Recognition of isoamyl acetate-hydrolyzing esterase 1 homolog by a minibinder

The starting design is an 83-residue minibinder that cannot be placed on its target with any confidence. That target is isoamyl acetate-hydrolyzing esterase 1 homolog from Boreoeutheria, possibly only one domain of it. All structures and binding effects here are calculated, and only experiment could confirm them.

Target: MALPEALACGRSVHWPRVVLFGDSITQFSFQKGGWGASLADSLVRKCDVLNRGFSGYNTRWAKIILPRLIRMGSSLDSPVAVTIFFGANDSALKAENPKQHIPLAEYVSNLKSMVRYLRSVGIPQDRVILITPPPLCESAWEEECLIQGKNHTLHQTW

Starting design: SRSFALAVPAAAGRPSASVMTSDDDDDDDDITLRPRPVSNLRERDGRATFDVPDPDGRRRRTHDAIALPVPGFTLLIIERPFS

Modelled complex:
């Protein structure tokens, strides 16, 4: 809806919304110099950027809360983009942070489940942006993505 | 009609990206994740251009993106026009 038309009809003015879903890297990204703040600045008068970061979360918890954040017909009307940015906690060494560590195969499966959920509530895949941290082993990451497409599951440190 | 999510490590000489494709079979409706190498990355004034290979690997598509520094890497977000 163009701004002049909204004013003429007395309707409210809304920008399309971008939802940033992630962990602490997302939650604290609105601080000065943070990437979420920079993104919002780049999208001024184009989109509203909504921060949905959850410090300490891995994809196991993210999958659980996502239906509580985004539902069909909810106040988050059909965002034009959703970023899903997890993996820093999932990839933490099990000995150092056993509550957060997620095997690579489960991490990939959780991402796919969240994309499927968003599709089921009217947010198609072309509006979903998956952001992953750089993998420690790129070949293991690539292999696991292919294996998951064939319904095999392997546990690996990534 | 495809979404992209790109993470480019700031300290690495080999930036990489993970992209979603919708080449799922109609029968099982599966989602495929396929890492894609990023090449010819140039970054200026908070924006970047780079190439990503098509899924068949025969052509490379050039993207223009917002470049965002994150601790440990650069995040590239492709701003897509909405239909």
């Amino acid at each position: 809806m163009a701004l002049p038309e909204a004013l003429a009809c007395g309707r409210s003015v809304h920008w399309p919304r971008v939802v940033l879903f992630g962990d602490s890297i997302t939650q604290f990204s609105f601080q000065k110099g943070g990437w979420g703040a920079s993104l919002a600045d780049s999208l001024v008068r184009k989109c509203d950027v909504l921060n949905r970061g959850f410090s300490g979360y891995n994809t196991r918890w993210a999958k659980i809360i996502l239906p509580r954040l985004i539902r069909m017909g909810s106040s988050l009307d059909s965002p034009v983009a959703v970023t899903i940015f997890f993996g820093a906690n999932d990839s933490a060494l099990k000995a150092e942070n056993p509550k957060q560590h997620i095997p690579l195969a489960e991490y990939v499966s959780n991402l796919k489940s969240m994309v499927r959920y968003l599709r089921s509530v009217g947010i198609p895949q072309d509006r979903v942006i998956l952001i992953t941290p750089p993998p420690l082993c790129e070949s293991a990451w690539e292999e696991e993505c292919l294996i998951q497409g064939k319904n095999h599951t392997l546990h690996q440190t990534w | 009609s495809r979404s992209f999510a790109l993470a480019v490590p700031a300290a690495a000489g080999r930036p990489s990206a993970s992209v979603m494709t919708s080449d799922d079979d109609d029968d099982d409706d599966d989602i495929t994740l396929r890492p894609r190498p990023v090449s010819n990355l140039r970054e200026r004034d908070g924006r970047a251009t780079f190439d990503v290979p098509d899924p068949d690997g025969r052509r490379r598509r050039t993207h223009d993106a917002i470049a965002l520094p994150v601790p440990g890497f650069t995040l590239l977000i492709i701003e897509r026009p909405f239909s």

Each mutant is compared with the parent sequence, meaning the best design up to that point.

1. The combination of R14E, L68M and L75H is a predicted loss for binding. It reverses a loop charge and replaces two strand leucines, one with a polar ring. Neither version has a dependable pose, so contacts cannot explain the loss.

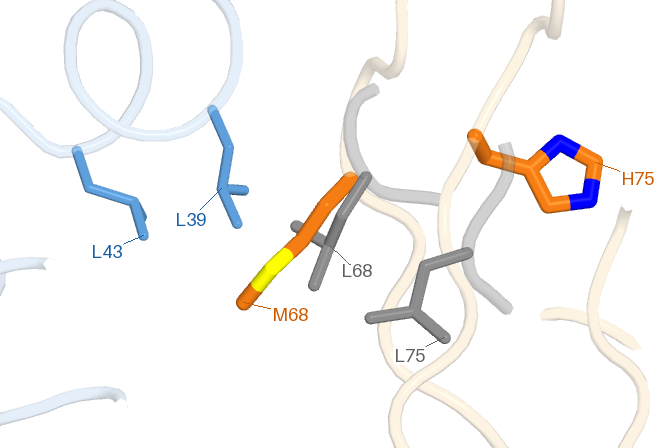
L68M and L75H near target Leu39 and Leu43, with the parent overlaid on the mutant's pose; old side chains are gray, new ones orange and target residues blue. In every panel, a dashed line is a polar contact in that particular model; the text follows the consensus of the predictions, so the two can differ.

2. In silico, the affinity of the L33F, V70R, E79V mutant declines relative to the parent sequence. Two strand positions gain bulk, one also a charge, and a loop loses an acid. The binder's placement remains uncertain, leaving the cause open.

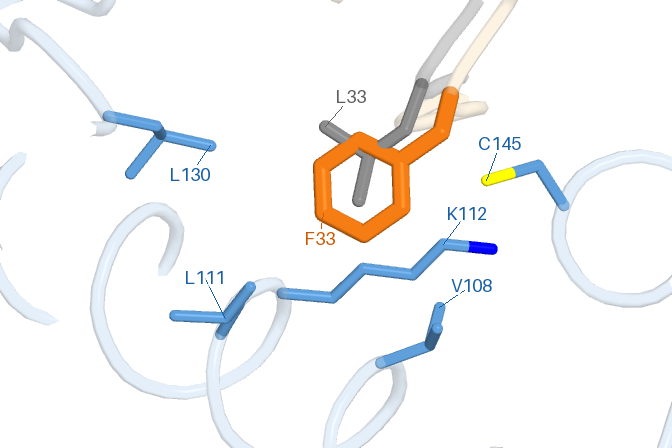
L33F beside target Val108, Leu111, Lys112, Leu130 and Cys145.

3. With R14T, I77A and E79Q in place, the binder is predicted to underperform the parent sequence. Two loop charges disappear and a strand side chain shrinks, but no reliable interface emerges to interpret.

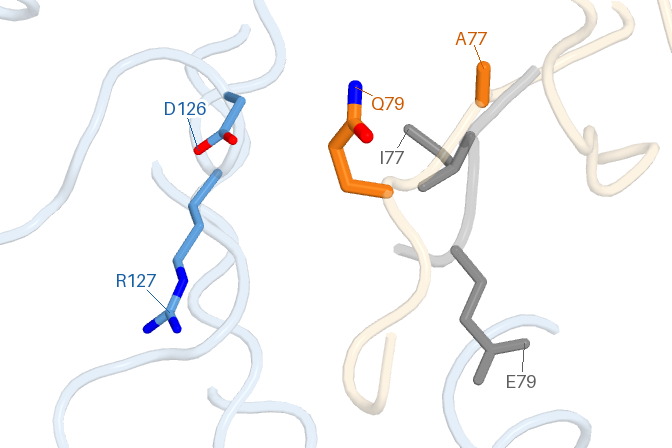
E79Q and I77A near target Asp126 and Arg127, with the parent overlaid on the mutant's pose.

4. If F82Y is applied, binding is expected to go down. The swap adds only a hydroxyl to a loop ring near the binder's C-terminus. With both poses uncertain, its effect cannot be traced to a contact.

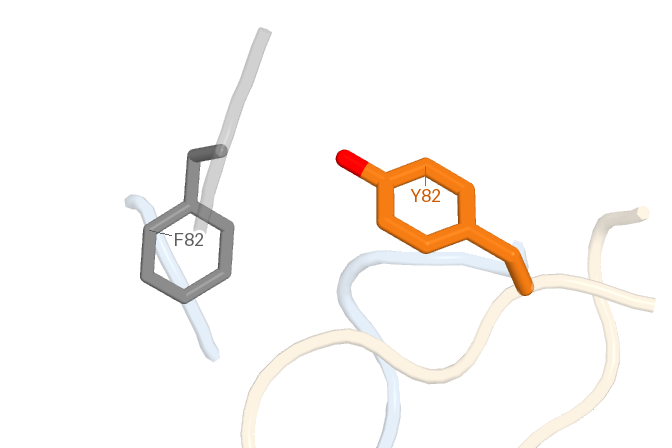
F82Y, with the parent overlaid on the mutant's pose and no target residue near enough to draw.

5. Against the parent sequence, the A7Q, I31N, V70Y mutant loses on predicted affinity. All three swaps put polar groups on nonpolar strand positions. The binder still finds no settled site, and the starting design remains the parent.

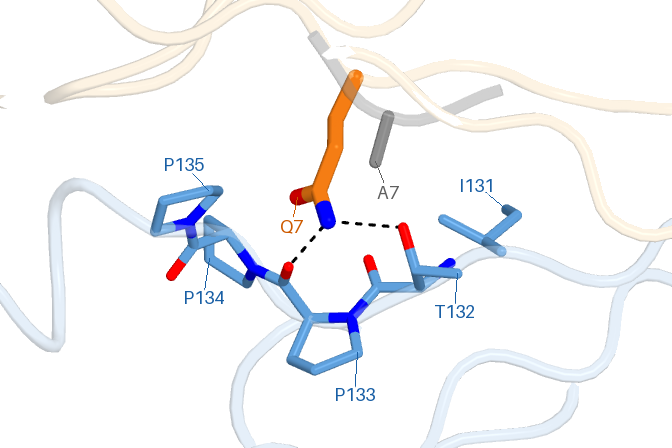
A7Q beside the target stretch from Ile131 to Pro135.

6. Together, P35L, P69R and P81Y are a predicted gain for binding, and a credible pose appears. The binder's Leu35, on strand 3, rests against target Trp141 and Glu142. Its Arg69, on strand 6, grazes target Trp35, while its loop residue Tyr81 lies against target Asp126 and Ile129. Replacing prolines restores backbone NH groups and may let the strands form more regularly, although no swap can be credited alone. This mutant becomes the parent sequence.

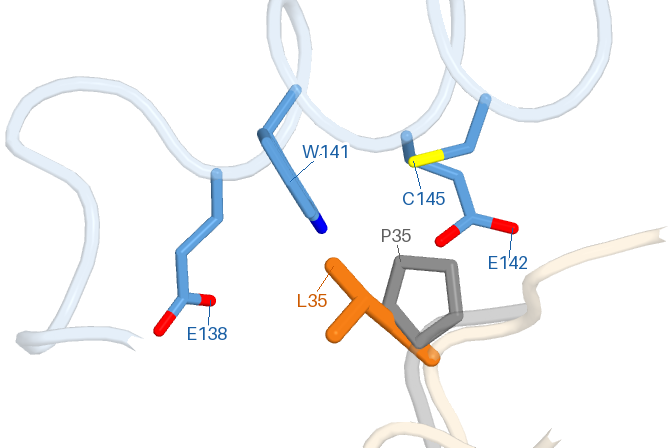
P35L with target Glu138, Trp141, Glu142 and Cys145.

7. The computed affinity of the M20V, V70L, F82W mutant falls below that of the parent sequence, and the pose becomes uncertain. In the parent, the binder's Met20 reaches target Thr132 and Trp141, and its Val70 meets target Trp35. Its Phe82 nestles among target Val18, Leu39, Leu43 and Ala81. The swaps are all hydrophobic, which suggests that size and shape matter too.

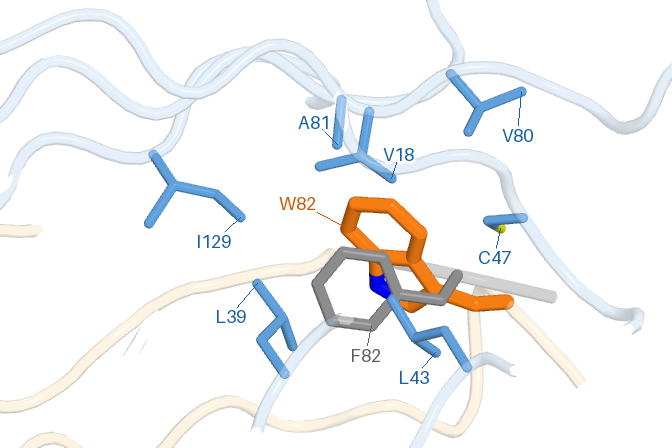
F82W among target Val18, Leu39, Leu43, Cys47, Val80, Ala81 and Ile129.

8. With L33K in place, the binder is predicted to underperform the parent sequence by a wide margin. Leu33, on binder strand 3, lies against target Leu111, Lys112 and Leu130; with lysine there, no trustworthy pose remains. A positive charge probably suits neither the two leucines nor the neighboring target lysine.

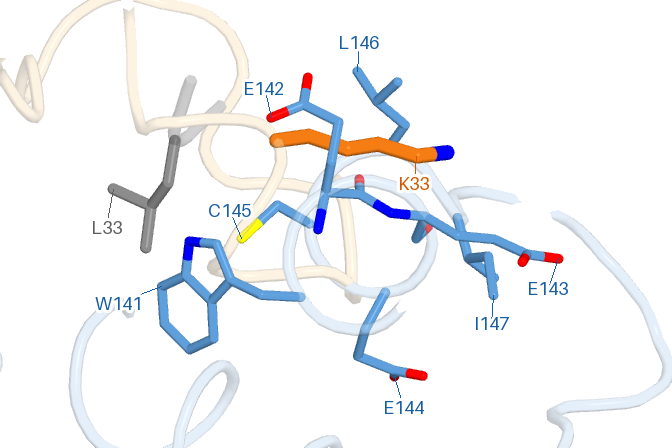
L33K near target residues Trp141 to Ile147, with the mutant overlaid on the parent's pose.

9. Applying R69P, I78G and Y81P is expected to lower binding. Two prolines return, and the pose is again in doubt. The binder gives up Arg69's light touch on target Trp35 and Tyr81's contact with target Asp126 and Ile129, whereas its Ile78 has no consistent partner to lose. Leu35 evidently cannot hold the binder in place in this setting, though the new glycine may also loosen strand 7.

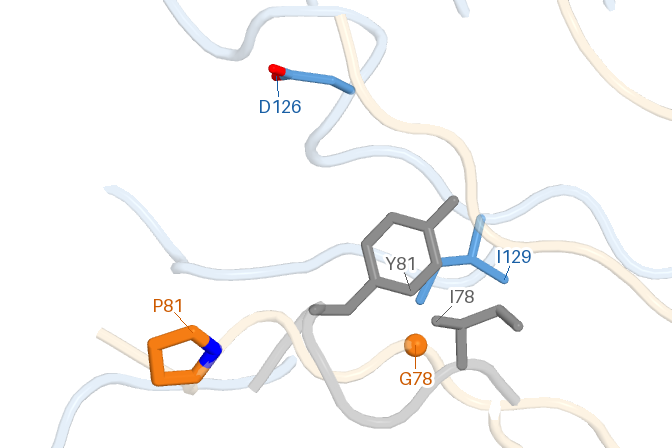
Y81P and I78G near target Asp126 and Ile129, with the mutant overlaid on the parent's pose.

10. Against the parent sequence, the S18L mutant wins decisively on predicted affinity. Serine at this position on binder strand 2 makes no lasting contact, but leucine reaches target Leu130 and Trp141. The binder's nearby Met20 leaves Trp141 for target Val115 and Val128. The likely benefit is burial of nonpolar surface that the small, polar serine cannot cover. S18L is carried forward.

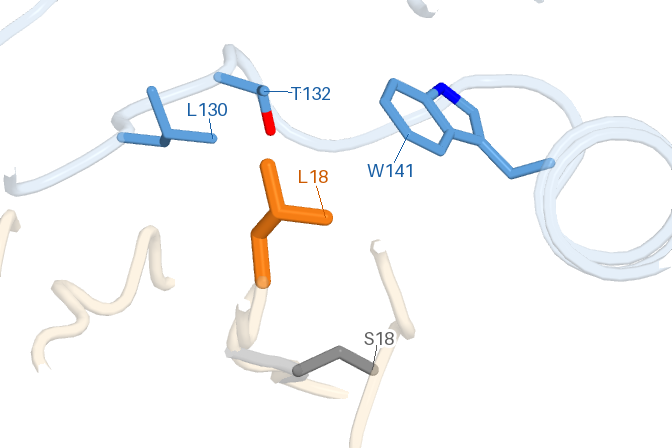
S18L with target Leu130, Thr132 and Trp141, the parent overlaid on the mutant's pose.

11. Y81I is predicted to be roughly binding-neutral. The binder's tyrosine by now only brushes target Val80 and Asp126. Isoleucine settles against target Ala81, Arg127 and Ile129 and makes a backbone hydrogen bond to Arg127. The binder's Arg34 also gains a salt bridge, and its Leu35 a backbone hydrogen bond, both with target Glu142. These added contacts bring no clear advantage, and Tyr81 stays.

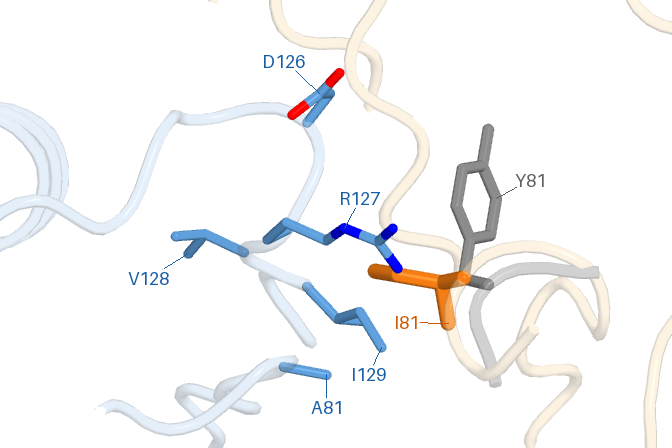
Y81I with target Ala81 and Asp126 to Ile129.

12. In silico, the I31L mutant's affinity declines relative to the parent sequence. On binder strand 3, either isomer makes a backbone hydrogen bond to target Lys112 and touches Val115, and leucine adds packing against Lys112 and Arg116 in the same helix. However, the binder's Met20 trades target Val128 for Lys112, and its Leu33 loses target Leu111 and Lys112. Moving the side chain's branch point seems to disturb its neighbors more than it helps locally.

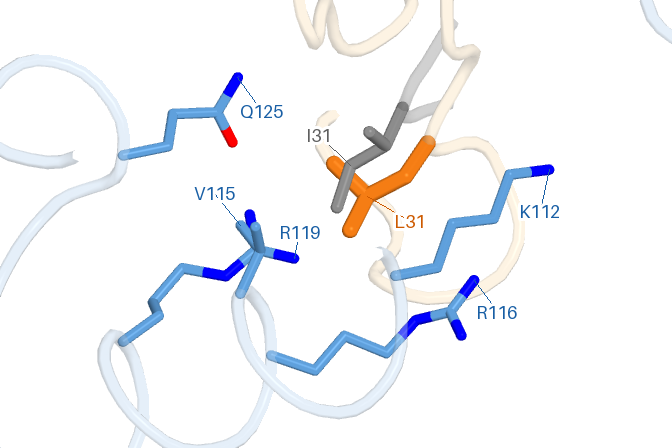
I31L against target Lys112, Val115, Arg116, Arg119 and Gln125.

13. With L35R, R69I and V70F in place, the binder is predicted to fall far short of the parent sequence. Binder position 35 exchanges packing against target Trp141 for a hydrogen bond to Thr132. Position 69 loses its faint contact with target Trp35, which position 70 still touches. Even new salt bridges from binder Asp29 to target Lys112 and Arg116 do not compensate. Polar contacts may be a poor substitute for nonpolar burial here, but the swaps cannot be separated.

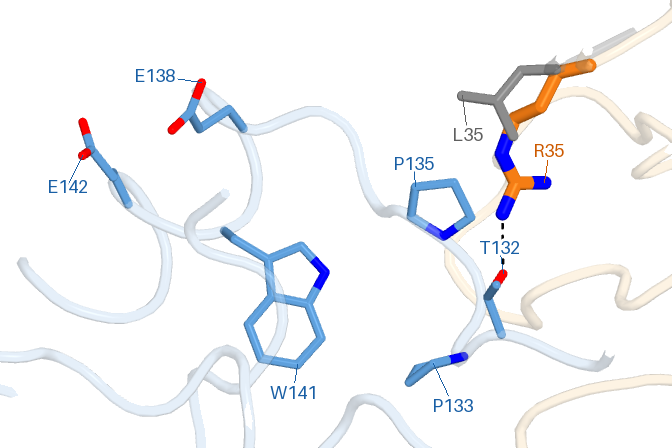
L35R with target Thr132, Pro133, Pro135, Glu138, Trp141 and Glu142.

14. If L68I, L75S and F82A are applied, binding is expected to drop sharply. In the parent, the binder's Leu68 covers target Trp35, Ser38 and Leu39, its Leu75 sits against target Trp35 and Ile131, and its Phe82 meets target Val18, Leu43 and Ala81. Reshaping one side chain and shortening two plausibly strips this largely hydrophobic patch of its cover, and the mutant has no reliable pose.

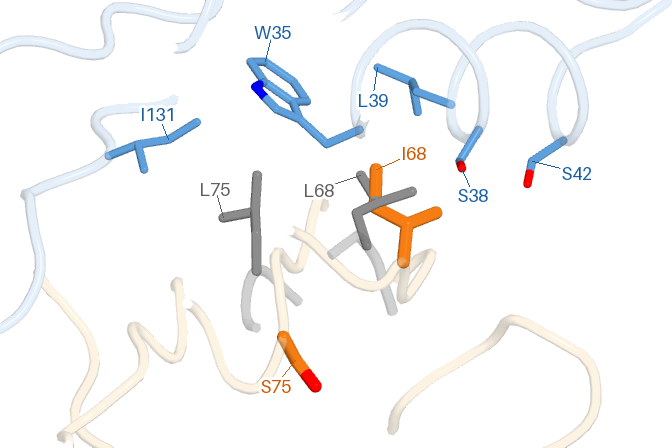
L68I and L75S with target Trp35, Ser38, Leu39, Ser42 and Ile131.

15. Against the parent sequence, the D27G, R34E, I78P mutant wins on predicted affinity. Binder Arg34 only skims target Cys145, and neither the other old residues nor the new ones make persistent contacts. Elsewhere, the binder's Ser3 gains a hydrogen bond to the backbone of target Val128, and its Ala7 meets target Pro134. Meanwhile its Leu33 loses target Leu111 and Lys112, and its Leu35 loses target Trp141. The benefit appears indirect, perhaps a change in how the binder is seated. All three swaps are kept.

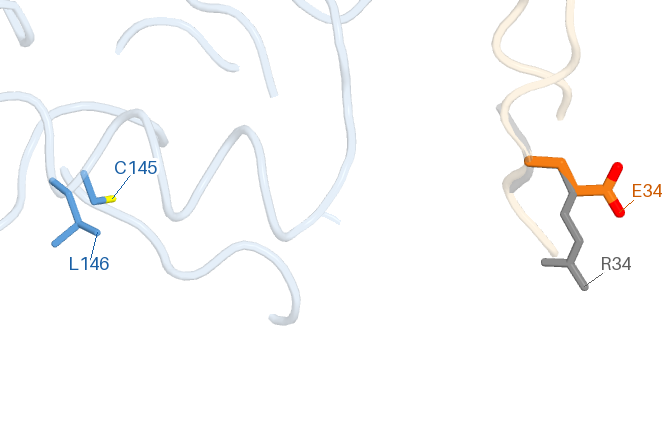
R34E near target Cys145 and Leu146.

16. The set A5V, D28A and L68K is a large predicted loss for binding. Binder Lys68 forms hydrogen bonds to target Ser38 and Ser42 but lacks leucine's contact with target Trp35. Binder position 5 loses target Ile131, while position 28 still just reaches target Arg116. The pose shifts: the binder's Ala7 leaves target Pro134, and its Leu75 replaces its Val70 against target Phe85. A charge beside this hydrophobic patch is a plausible cause, though not an isolated one.

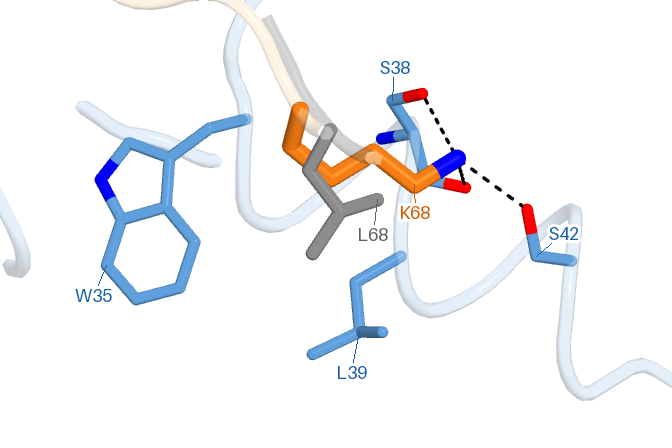
L68K with target Trp35, Ser38, Leu39 and Ser42.

17. The D30W mutant's computed affinity is lower than that of the parent sequence. Asp30, in a binder loop, forms salt bridges with Arg116 and Arg119 on a target helix, whereas tryptophan finds no regular partner. The binder's Ile31 also loses target Arg116, and its Ser3 loses a hydrogen bond to the backbone of target Asp126. Complementary charge appears to serve this site better than bulk.

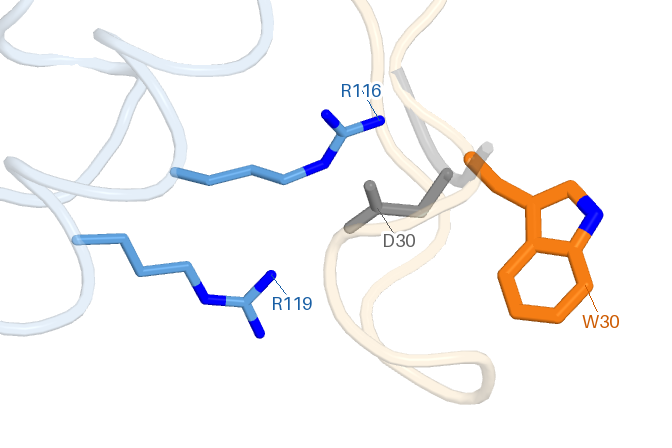
D30W facing target Arg116 and Arg119.

The best design overall is mutant 15, which carries S18L, D27G, R34E, P35L, P69R, I78P and P81Y. It has a confidently modelled interface and is predicted to bind far better than the starting design.

Final design: SRSFALAVPAAAGRPSALVMTSDDDDGDDDITLELRPVSNLRERDGRATFDVPDPDGRRRRTHDAIALRVPGFTLLIPERYFS

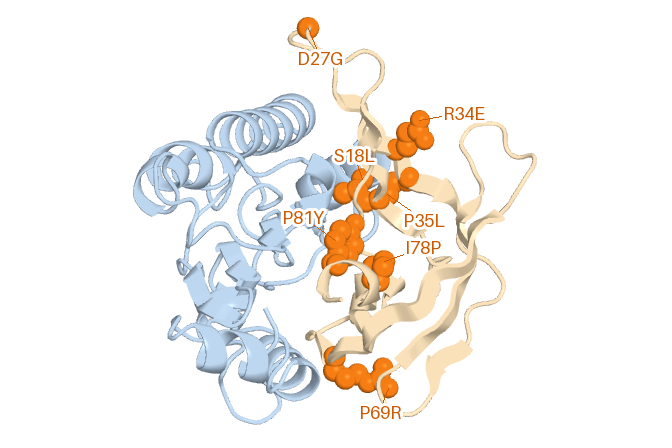
The final complex, with the target pale blue, the binder pale orange and side chains that differ from the start as orange spheres.

The predictions favor a binder that covers this target's nonpolar surface with well-fitted hydrophobic side chains. Binder Leu18, Met20 and Leu33 converge on target Leu130, while Met20 and Ile31 meet target Val115. Binder Leu68, Val70 and Leu75 surround target Trp35, and Phe82 sits against target Val18, Leu39 and Leu43. Binder Ala7, Pro9 and Phe73 border target Pro134. The evidence from single swaps supports leucine at binder positions 18 and 33 and isoleucine at 31, while position 81 accepts tyrosine or isoleucine.

Polar groups are favored where they have matching partners: an aspartate at binder position 30 for target Arg116 and Arg119, and a serine at position 3 for the backbone of target Gln125, Asp126 and Val128. The predictions argue against lysine at binder position 33 and tryptophan at 30. Less certainly, since these come from combined swaps, they disfavor charges at 35 and 68, smaller side chains at 75 and 82, and prolines at 35, 69 and 81. Extra hydrogen bonds and salt bridges seem to be worth little when they come at the expense of hydrophobic fit.